Nanobody variants against a TfoX N-terminal domain-containing protein

The target is a TfoX N-terminal domain-containing protein from Nitrosomonadales.

Target sequence: MSSTHNEFVDYVVGLMADWAAVSARRMFGGYGLYREGLMFALVADDELFFKTDAGNVTHFERAGSRPFVYQSQTRTVQMSYWSAPESSLESPAEMSAWCQSAYGAALRALAAKAGKPAKGKHK

Starting nanobody, numbered sequentially rather than by an antibody scheme: QLQLVESGGGLVQAGGSMRLSCAASRNTRRQIVGWHRQAPGKQRELVAKIFYAKTDYADSVKGRFTISRDNTKNTVYLQMNSLKVEDTAVYYCAARKLSRDESYWGQGTQVTVSS

Folding the sequences together gives this model.
Amino acid sequence: MSSTHNEFVDYVVGLMADWAAVSARRMFGGYGLYREGLMFALVADDELFFKTDAGNVTHFERAGSRPFVYQSQTRTVQMSYWSAPESSLESPAEMSAWCQSAYGAALRALAAKAGKPAKGKHK
Amino acid sequence: QLQLVESGGGLVQAGGSMRLSCAASRNTRRQIVGWHRQAPGKQRELVAKIFYAKTDYADSVKGRFTISRDNTKNTVYLQMNSLKVEDTAVYYCAARKLSRDESYWGQGTQVTVSS
Repeated sequence: MSSTHNEFVDYVVGLMADWAAVSARRMFGGYGLYREGLMFALVADDELFFKTDAGNVTHFERAGSRPFVYQSQTRTVQMSYWSAPESSLESPAEMSAWCQSAYGAALRALAAKAGKPAKGKHK
Repeated sequence: QLQLVESGGGLVQAGGSMRLSCAASRNTRRQIVGWHRQAPGKQRELVAKIFYAKTDYADSVKGRFTISRDNTKNTVYLQMNSLKVEDTAVYYCAARKLSRDESYWGQGTQVTVSS
């Protein structure tokens, strides 16, 4: 697991260690957080966001979270990531539960892509 | 602007206990908050810091001092037990975001430990 130069990312990944070995990779505007090669969270401007889908987003809404939104001069893009509840940053047990929820959404998204018909001639 | 006000200092006998409070003018939940101290003729040193679940202490105070936070009162505490004459100093509360080097500082509170 590689260390980053970002103190917040290091804190978050450390707090996640009871749940899984998490790696961070730099990306535009922040970091992606991965378990076993699957991205389940991101950090932007020292704020943690978790992957969401229809199966888990209501839990984030009830926790007072908000969607990650990218805005440019011509458009607003709402990502399927919602801000981490503040309680997740205060204990490993809370962090683990929310990570598992986000990882579940990431797994469902992966499964949905794998279910699409492959375009091509391979068996 | 974030304002920090320390309280709870005073005179205490060696071996005694004291609790310092750092009241903030707004929520410091997403900030690292620390207690520092400066004894006469010495450089200011970090004593303890807290960020969410993580706490860190100077070796000289480990096992004797405990930092804690009550977010409902926007207050960070330093519980000081088994006080020594060497703990005599002005104690300052400071807060900063992890992504920033700038800190907000309180005015300080004097702690005097007599033998």

All structures and outcomes here come from computational prediction, and none has been confirmed by experiment.

1. What does A53I do? In the binder's CDR2, A53 hydrogen-bonds through its backbone to target Y11. Prediction: The variant ranks far better than the start and becomes the baseline. I53 keeps that bond and packs against target Y11, L15, E90 and P92, while binder R30 gains a salt bridge to target E86. The branched side chain probably fills a largely hydrophobic patch that alanine cannot reach.

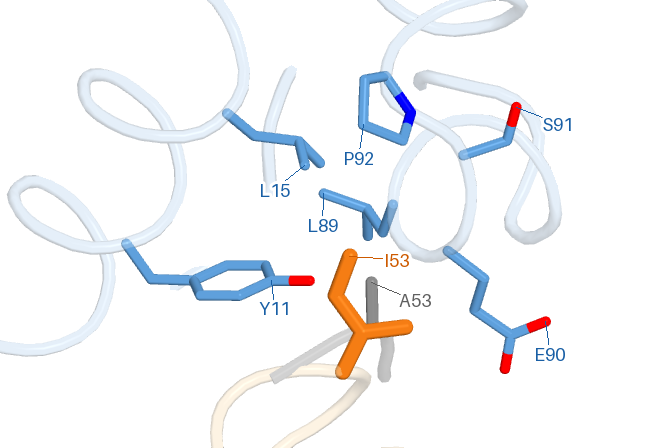
A53I, with the old side chain in gray, the new one in orange and target residues, including Y11, L15, E90 and P92, in blue. Only one of the repeated predictions is pictured each time, with dashes for its possible hydrogen bonds; the discussion ignores those that don't recur across predictions.

2. How does R29Y fare? R29, in CDR1, lies against target E86 and forms a salt bridge with target E90. Prediction: This is a poorer predicted binder than the baseline. Y29 touches both glutamates and hydrogen-bonds to E90, but the salt bridge is gone. A bulky, rigid ring may be awkward on this acidic patch.

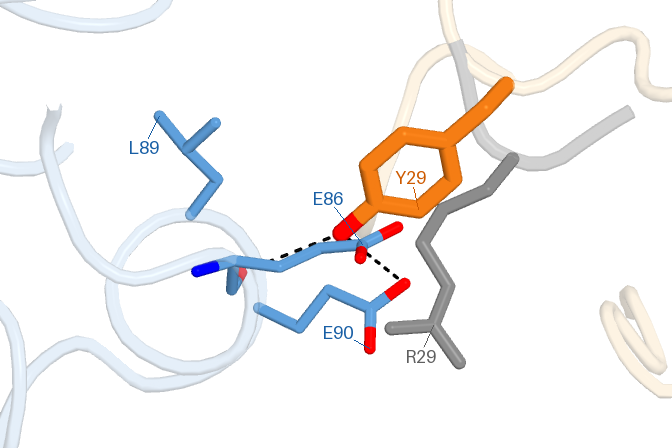
R29Y beside target E86, L89 and E90.

3. What follows from I53R? Binder I53 touches target Y11, L15, E90 and P92, and its backbone bonds to Y11. Prediction: The modelled interface deteriorates sharply. R53 still reaches Y11, E90 and P92, but loses both L15 and the backbone bond. Even with a glutamate nearby, a long, charged side chain seems ill suited to this mostly nonpolar spot.

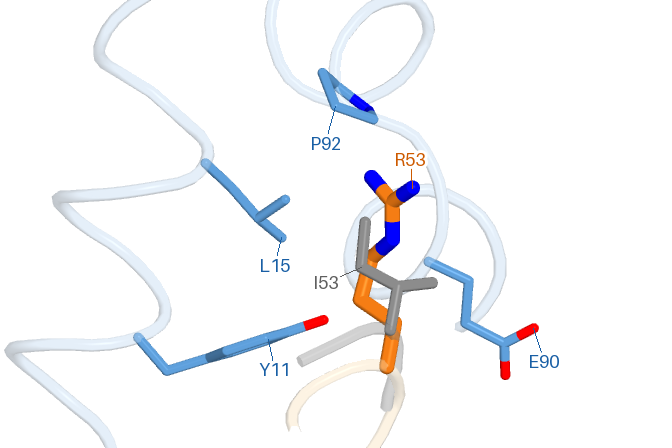
R53 replacing I53 among target Y11, L15, E90 and P92.

4. What is the effect of R96Y? In CDR3, R96 makes a salt bridge with target E7. Prediction: The edit is predicted to impair binding severely. Y96 has no stable contact with the target. Binder I32 and K49 pick up target E7, while binder Y52 meets target F8 and loses its hydrogen bond to target E86. The new contacts apparently cannot replace the arginine's charge pairing.

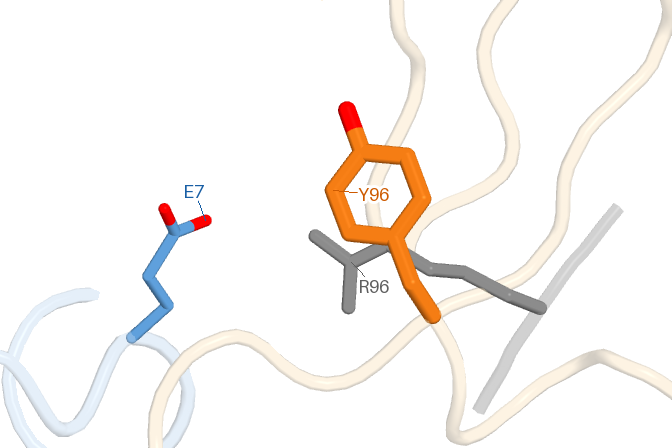
R96Y with target E7.

5. How does I53W compare? The baseline's isoleucine sits among target Y11, L15, E90 and P92. Prediction: The variant ranks far worse. The binder cannot be placed reliably on the target, so there are no new contacts to interpret. Tryptophan is hydrophobic, but its double ring may be too large for the space isoleucine occupies.

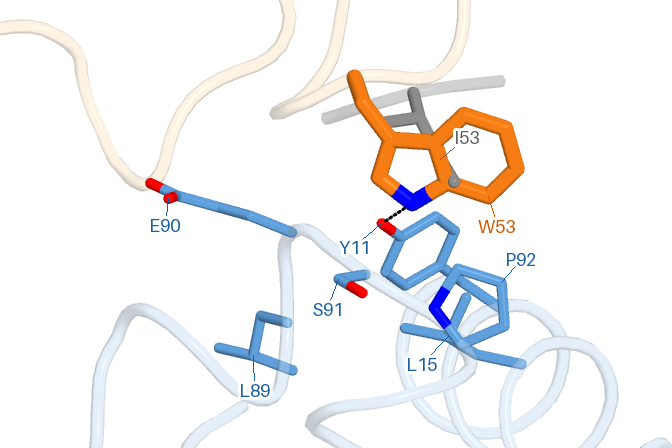
I53W with target residues including Y11, L15, E90 and P92.

6. Does R29H change the ranking? Binder R29 packs against target E86 and pairs with the charge of target E90. Prediction: The ranking is essentially unchanged, and the baseline keeps arginine. H29 only grazes E86, and binder R30 gains a hydrogen bond to the backbone of target D46. The salt bridge from position 29 looks dispensable, which suggests that tyrosine's cost comes from its bulk.

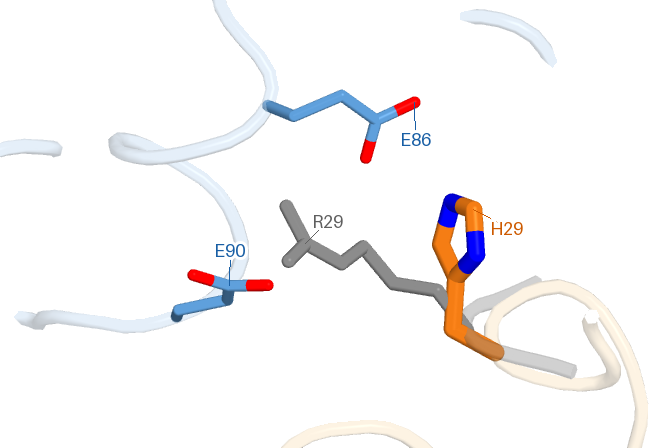
R29H near target E86 and E90.

7. What happens with I53F? The edit replaces the binder side chain that rests on target Y11, L15, E90 and P92. Prediction: It is predicted to destabilize the complex greatly. As with tryptophan, no dependable binding arrangement emerges. Hydrophobicity alone appears insufficient here, and a flat ring probably fits less well than a branched aliphatic group.

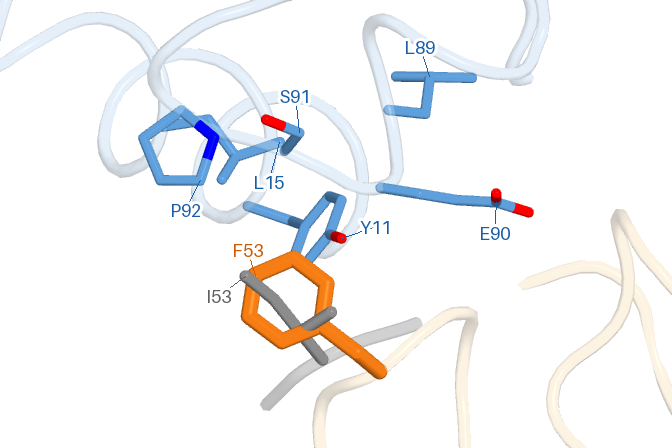
I53F with target residues including Y11, L15, L89 and P92.

8. Where does S99Y rank? In the baseline, S99 of CDR3 makes only glancing contact with target D46. Prediction: It ranks worse. Y99 packs against target N6 and E7, hydrogen-bonds to the backbone of both and also bonds to the N6 side chain. These added contacts do not explain the decline, though accommodating a large ring may carry a cost.

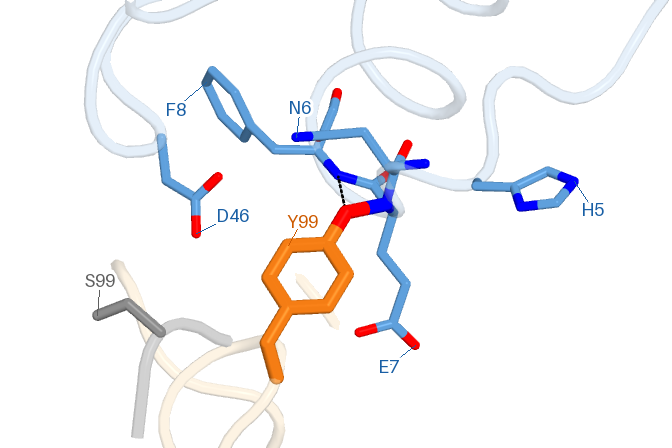
S99Y near target N6, E7 and D46, with the old binder superimposed on the new pose.

9. What does R29K do? The binder's arginine contacts target E86 and forms a salt bridge to target E90. Prediction: Modelled binding stays about level, and the edit is not carried forward. K29 forms salt bridges with both glutamates, while binder R30 loses one with target E47. Lysine seems an adequate substitute, with no net gain from the rearranged charge pairs.

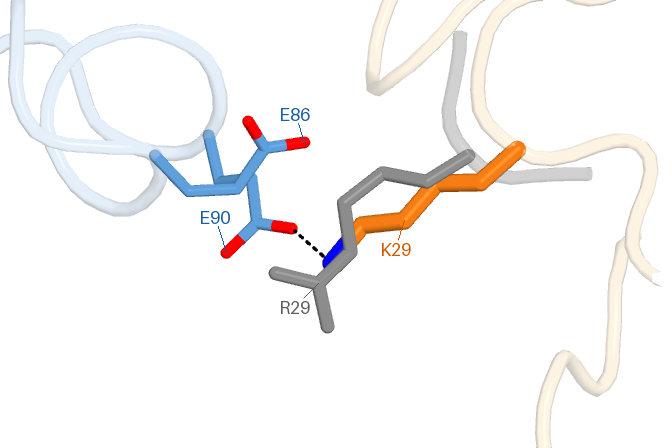
R29K beside target E86 and E90.

10. How does R96K fare? Binder R96 is paired with target E7 in a salt bridge. Prediction: The modelled interface deteriorates. K96 keeps the positive charge but holds no lasting contact with the target. Since tyrosine also loses this contact, the pairing probably depends on arginine's longer reach or its broad guanidinium group.

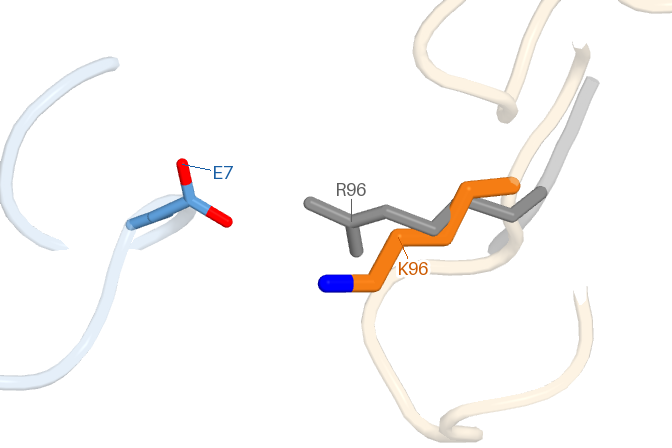
R96K with target E7.

11. What comes of S99N? Binder S99 just brushes target D46. Prediction: The edit is predicted to improve binding, and the baseline becomes A53I/S99N. N99 packs against target N6, hydrogen-bonds to N6 and D46, and makes bonds with target E7 involving each residue's backbone. Binder R30 loses its salt bridge to target E47, and binder I53 its packing on target Y11. A compact amide plausibly reaches these polar partners without tyrosine's bulk.

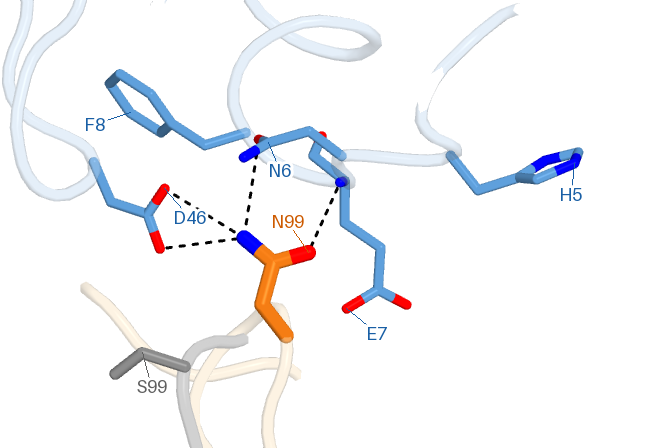
S99N near target N6, E7 and D46, with the old binder superimposed on the new pose.

12. What is the effect of I53Y? Binder I53 now packs against target L15, E90 and P92, with its backbone still bonded to target Y11. Prediction: The result is a poorer predicted binder. Y53 keeps those packing partners but loses the hydrogen bond. The ring may displace the backbone, consistent with the poor showing of the other aromatic residues here.

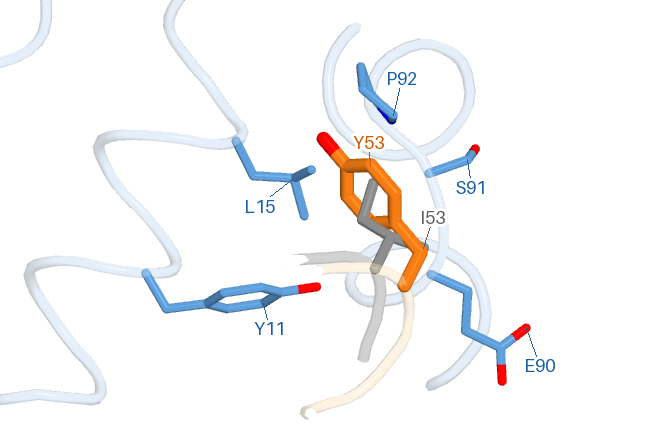
I53Y among target Y11, L15, E90, S91 and P92.

13. How does R29T compare? Binder R29 still lies on target E86 and bridges to target E90. Prediction: The variant ranks about level with the baseline, which stays as it is. T29 scarcely reaches E86. Binder N99 gains packing on target E7 but loses its hydrogen bonds to target N6 and D46. Position 29 again appears not to need a positive charge.

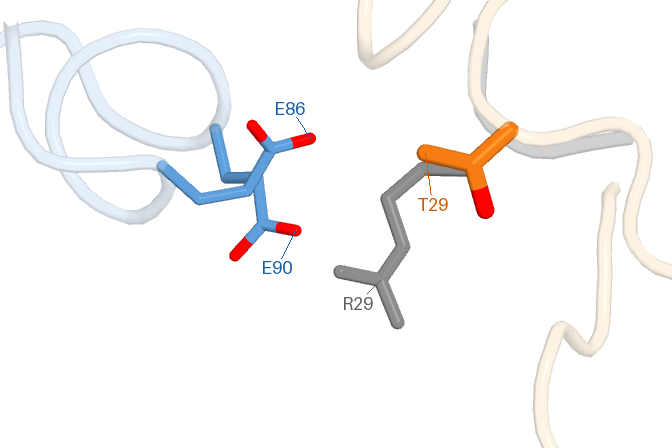
R29T near target E86 and E90.

14. What happens with Y52F? In CDR2, Y52 packs against target Y11, E86, L89 and E90 and hydrogen-bonds to E86. Prediction: Little change in binding is expected, and tyrosine stays in the baseline. F52 loses contact with E86 but retains Y11, L89 and E90. The ring's packing probably matters more than the hydroxyl's bond.

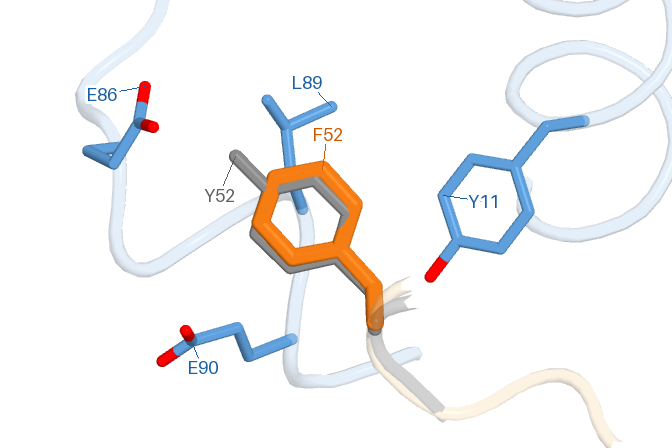
Y52F with target Y11, E86, L89 and E90.

15. Where does L98P rank? L98, in CDR3, rests against target E7 and F8. Prediction: It ranks better, making A53I/L98P/S99N the baseline. P98 packs only against F8, so the contacts alone do not account for the gain. Proline restricts the backbone and may hold the loop in a shape that suits the target.

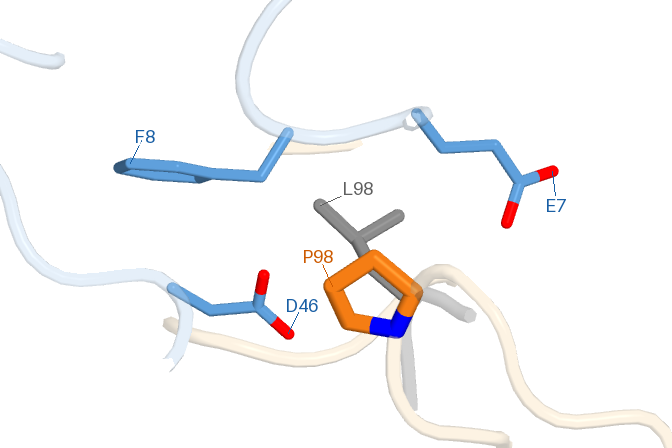
L98P near target E7, F8 and D46.

16. What does N99Y do? Binder N99 packs against target N6 and hydrogen-bonds with target N6, E7 and D46. Prediction: The complex is predicted to be strongly destabilized. Y99 lies against target H5 and N6, and of its hydrogen bonds only the one from its backbone to E7 remains. Binder I32 gains contact with E7, while binder Y52 meets target F8 and loses its bond to target E86. Tyrosine again seems too large for this polar site.

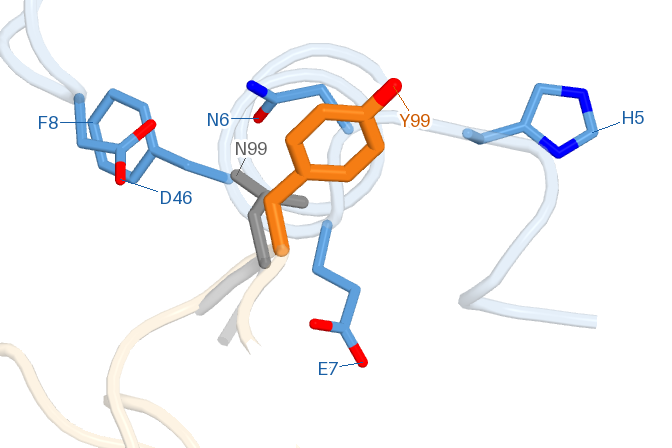
N99Y with target H5, N6, E7, F8 and D46.

17. Does I32V make a difference? I32, in CDR1, has only marginal contact with target E7. Prediction: The modelled interface is about as good as before, and the edit is not kept. V32 likewise skims E7, which gains a salt bridge from binder K49 and packing from binder N99. Trimming so peripheral a side chain probably costs little.

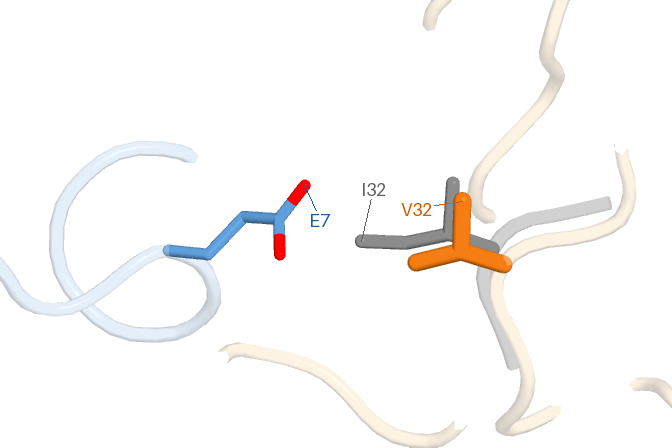
I32V with target E7.

18. How does N99D fare? The binder's asparagine hydrogen-bonds to target N6 and D46 and shares backbone-mediated bonds with target E7. Prediction: The two rank about equally, and the baseline retains asparagine. D99 packs against N6 and E7 and keeps the E7 bonds, but loses those to N6 and D46 and brings its negative charge near acidic E7 and D46. Its similar size and the preserved bonds may be why it is tolerated.

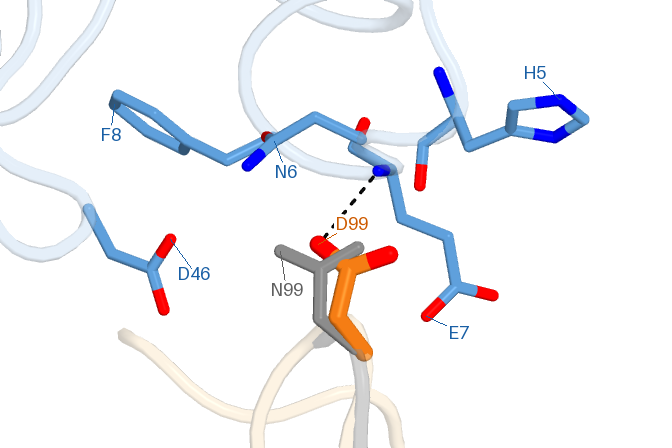
N99D among target H5, N6, E7, F8 and D46.

19. What follows from P98H? Binder P98 sits against target F8. Prediction: The variant is a far poorer predicted binder. H98 touches target E7, F8 and D46 and hydrogen-bonds to D46. Binder N99 gains packing on E7 but loses its bonds to target N6 and D46, and binder Y52 gains F8 but loses its bond to target E86. As with leucine, wider contact at position 98 may not make up for proline's constraint on the loop.

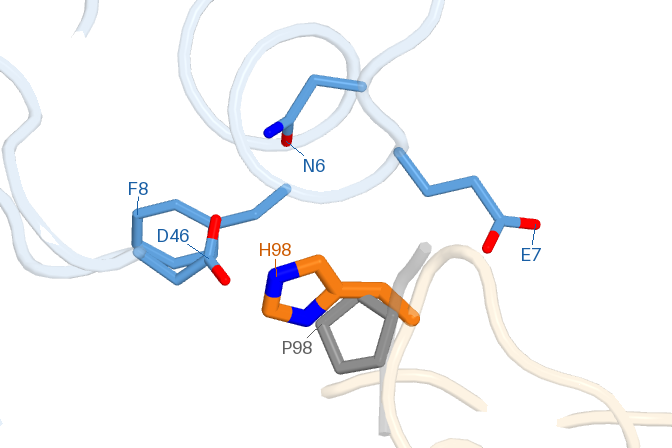
P98H near target N6, E7, F8 and D46.

The best design overall is A53I/L98P/S99N, which ranks far better than the start and has a confidently predicted interface.

Final sequence: QLQLVESGGGLVQAGGSMRLSCAASRNTRRQIVGWHRQAPGKQRELVAKIFYIKTDYADSVKGRFTISRDNTKNTVYLQMNSLKVEDTAVYYCAARKPNRDESYWGQGTQVTVSS

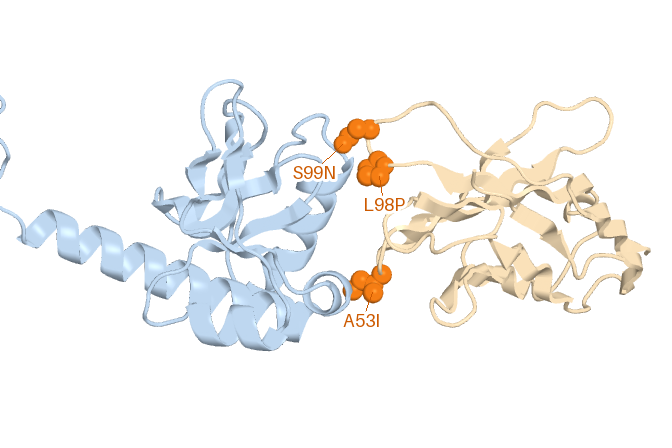
The final complex, with the target in pale blue, the binder in pale orange and the A53I/L98P/S99N side chains as orange spheres.

Against this target, the predictions favor hydrophobic packing from CDR2 and a closely fitted CDR3. In CDR2, isoleucine is the preferred residue tested at 53, where it meets target L15, E90 and P92. Either tyrosine or phenylalanine serves at 52, against target Y11 and L89. Binder F51 and K54 also contact target Y11, although no variant tests them. In CDR3, the predictions favor arginine at 96 to pair with target E7, proline at 98 against target F8, and asparagine or aspartate at 99 to bond with E7.

Binder position 29 accepts arginine, lysine, histidine or threonine, and 32 accepts isoleucine or valine. The choices to avoid, by these predictions, are aromatic residues or arginine at 53, lysine or tyrosine at 96, histidine at 98, and tyrosine at 29 or 99. A side chain's size and shape appear to matter more than how many target residues it touches.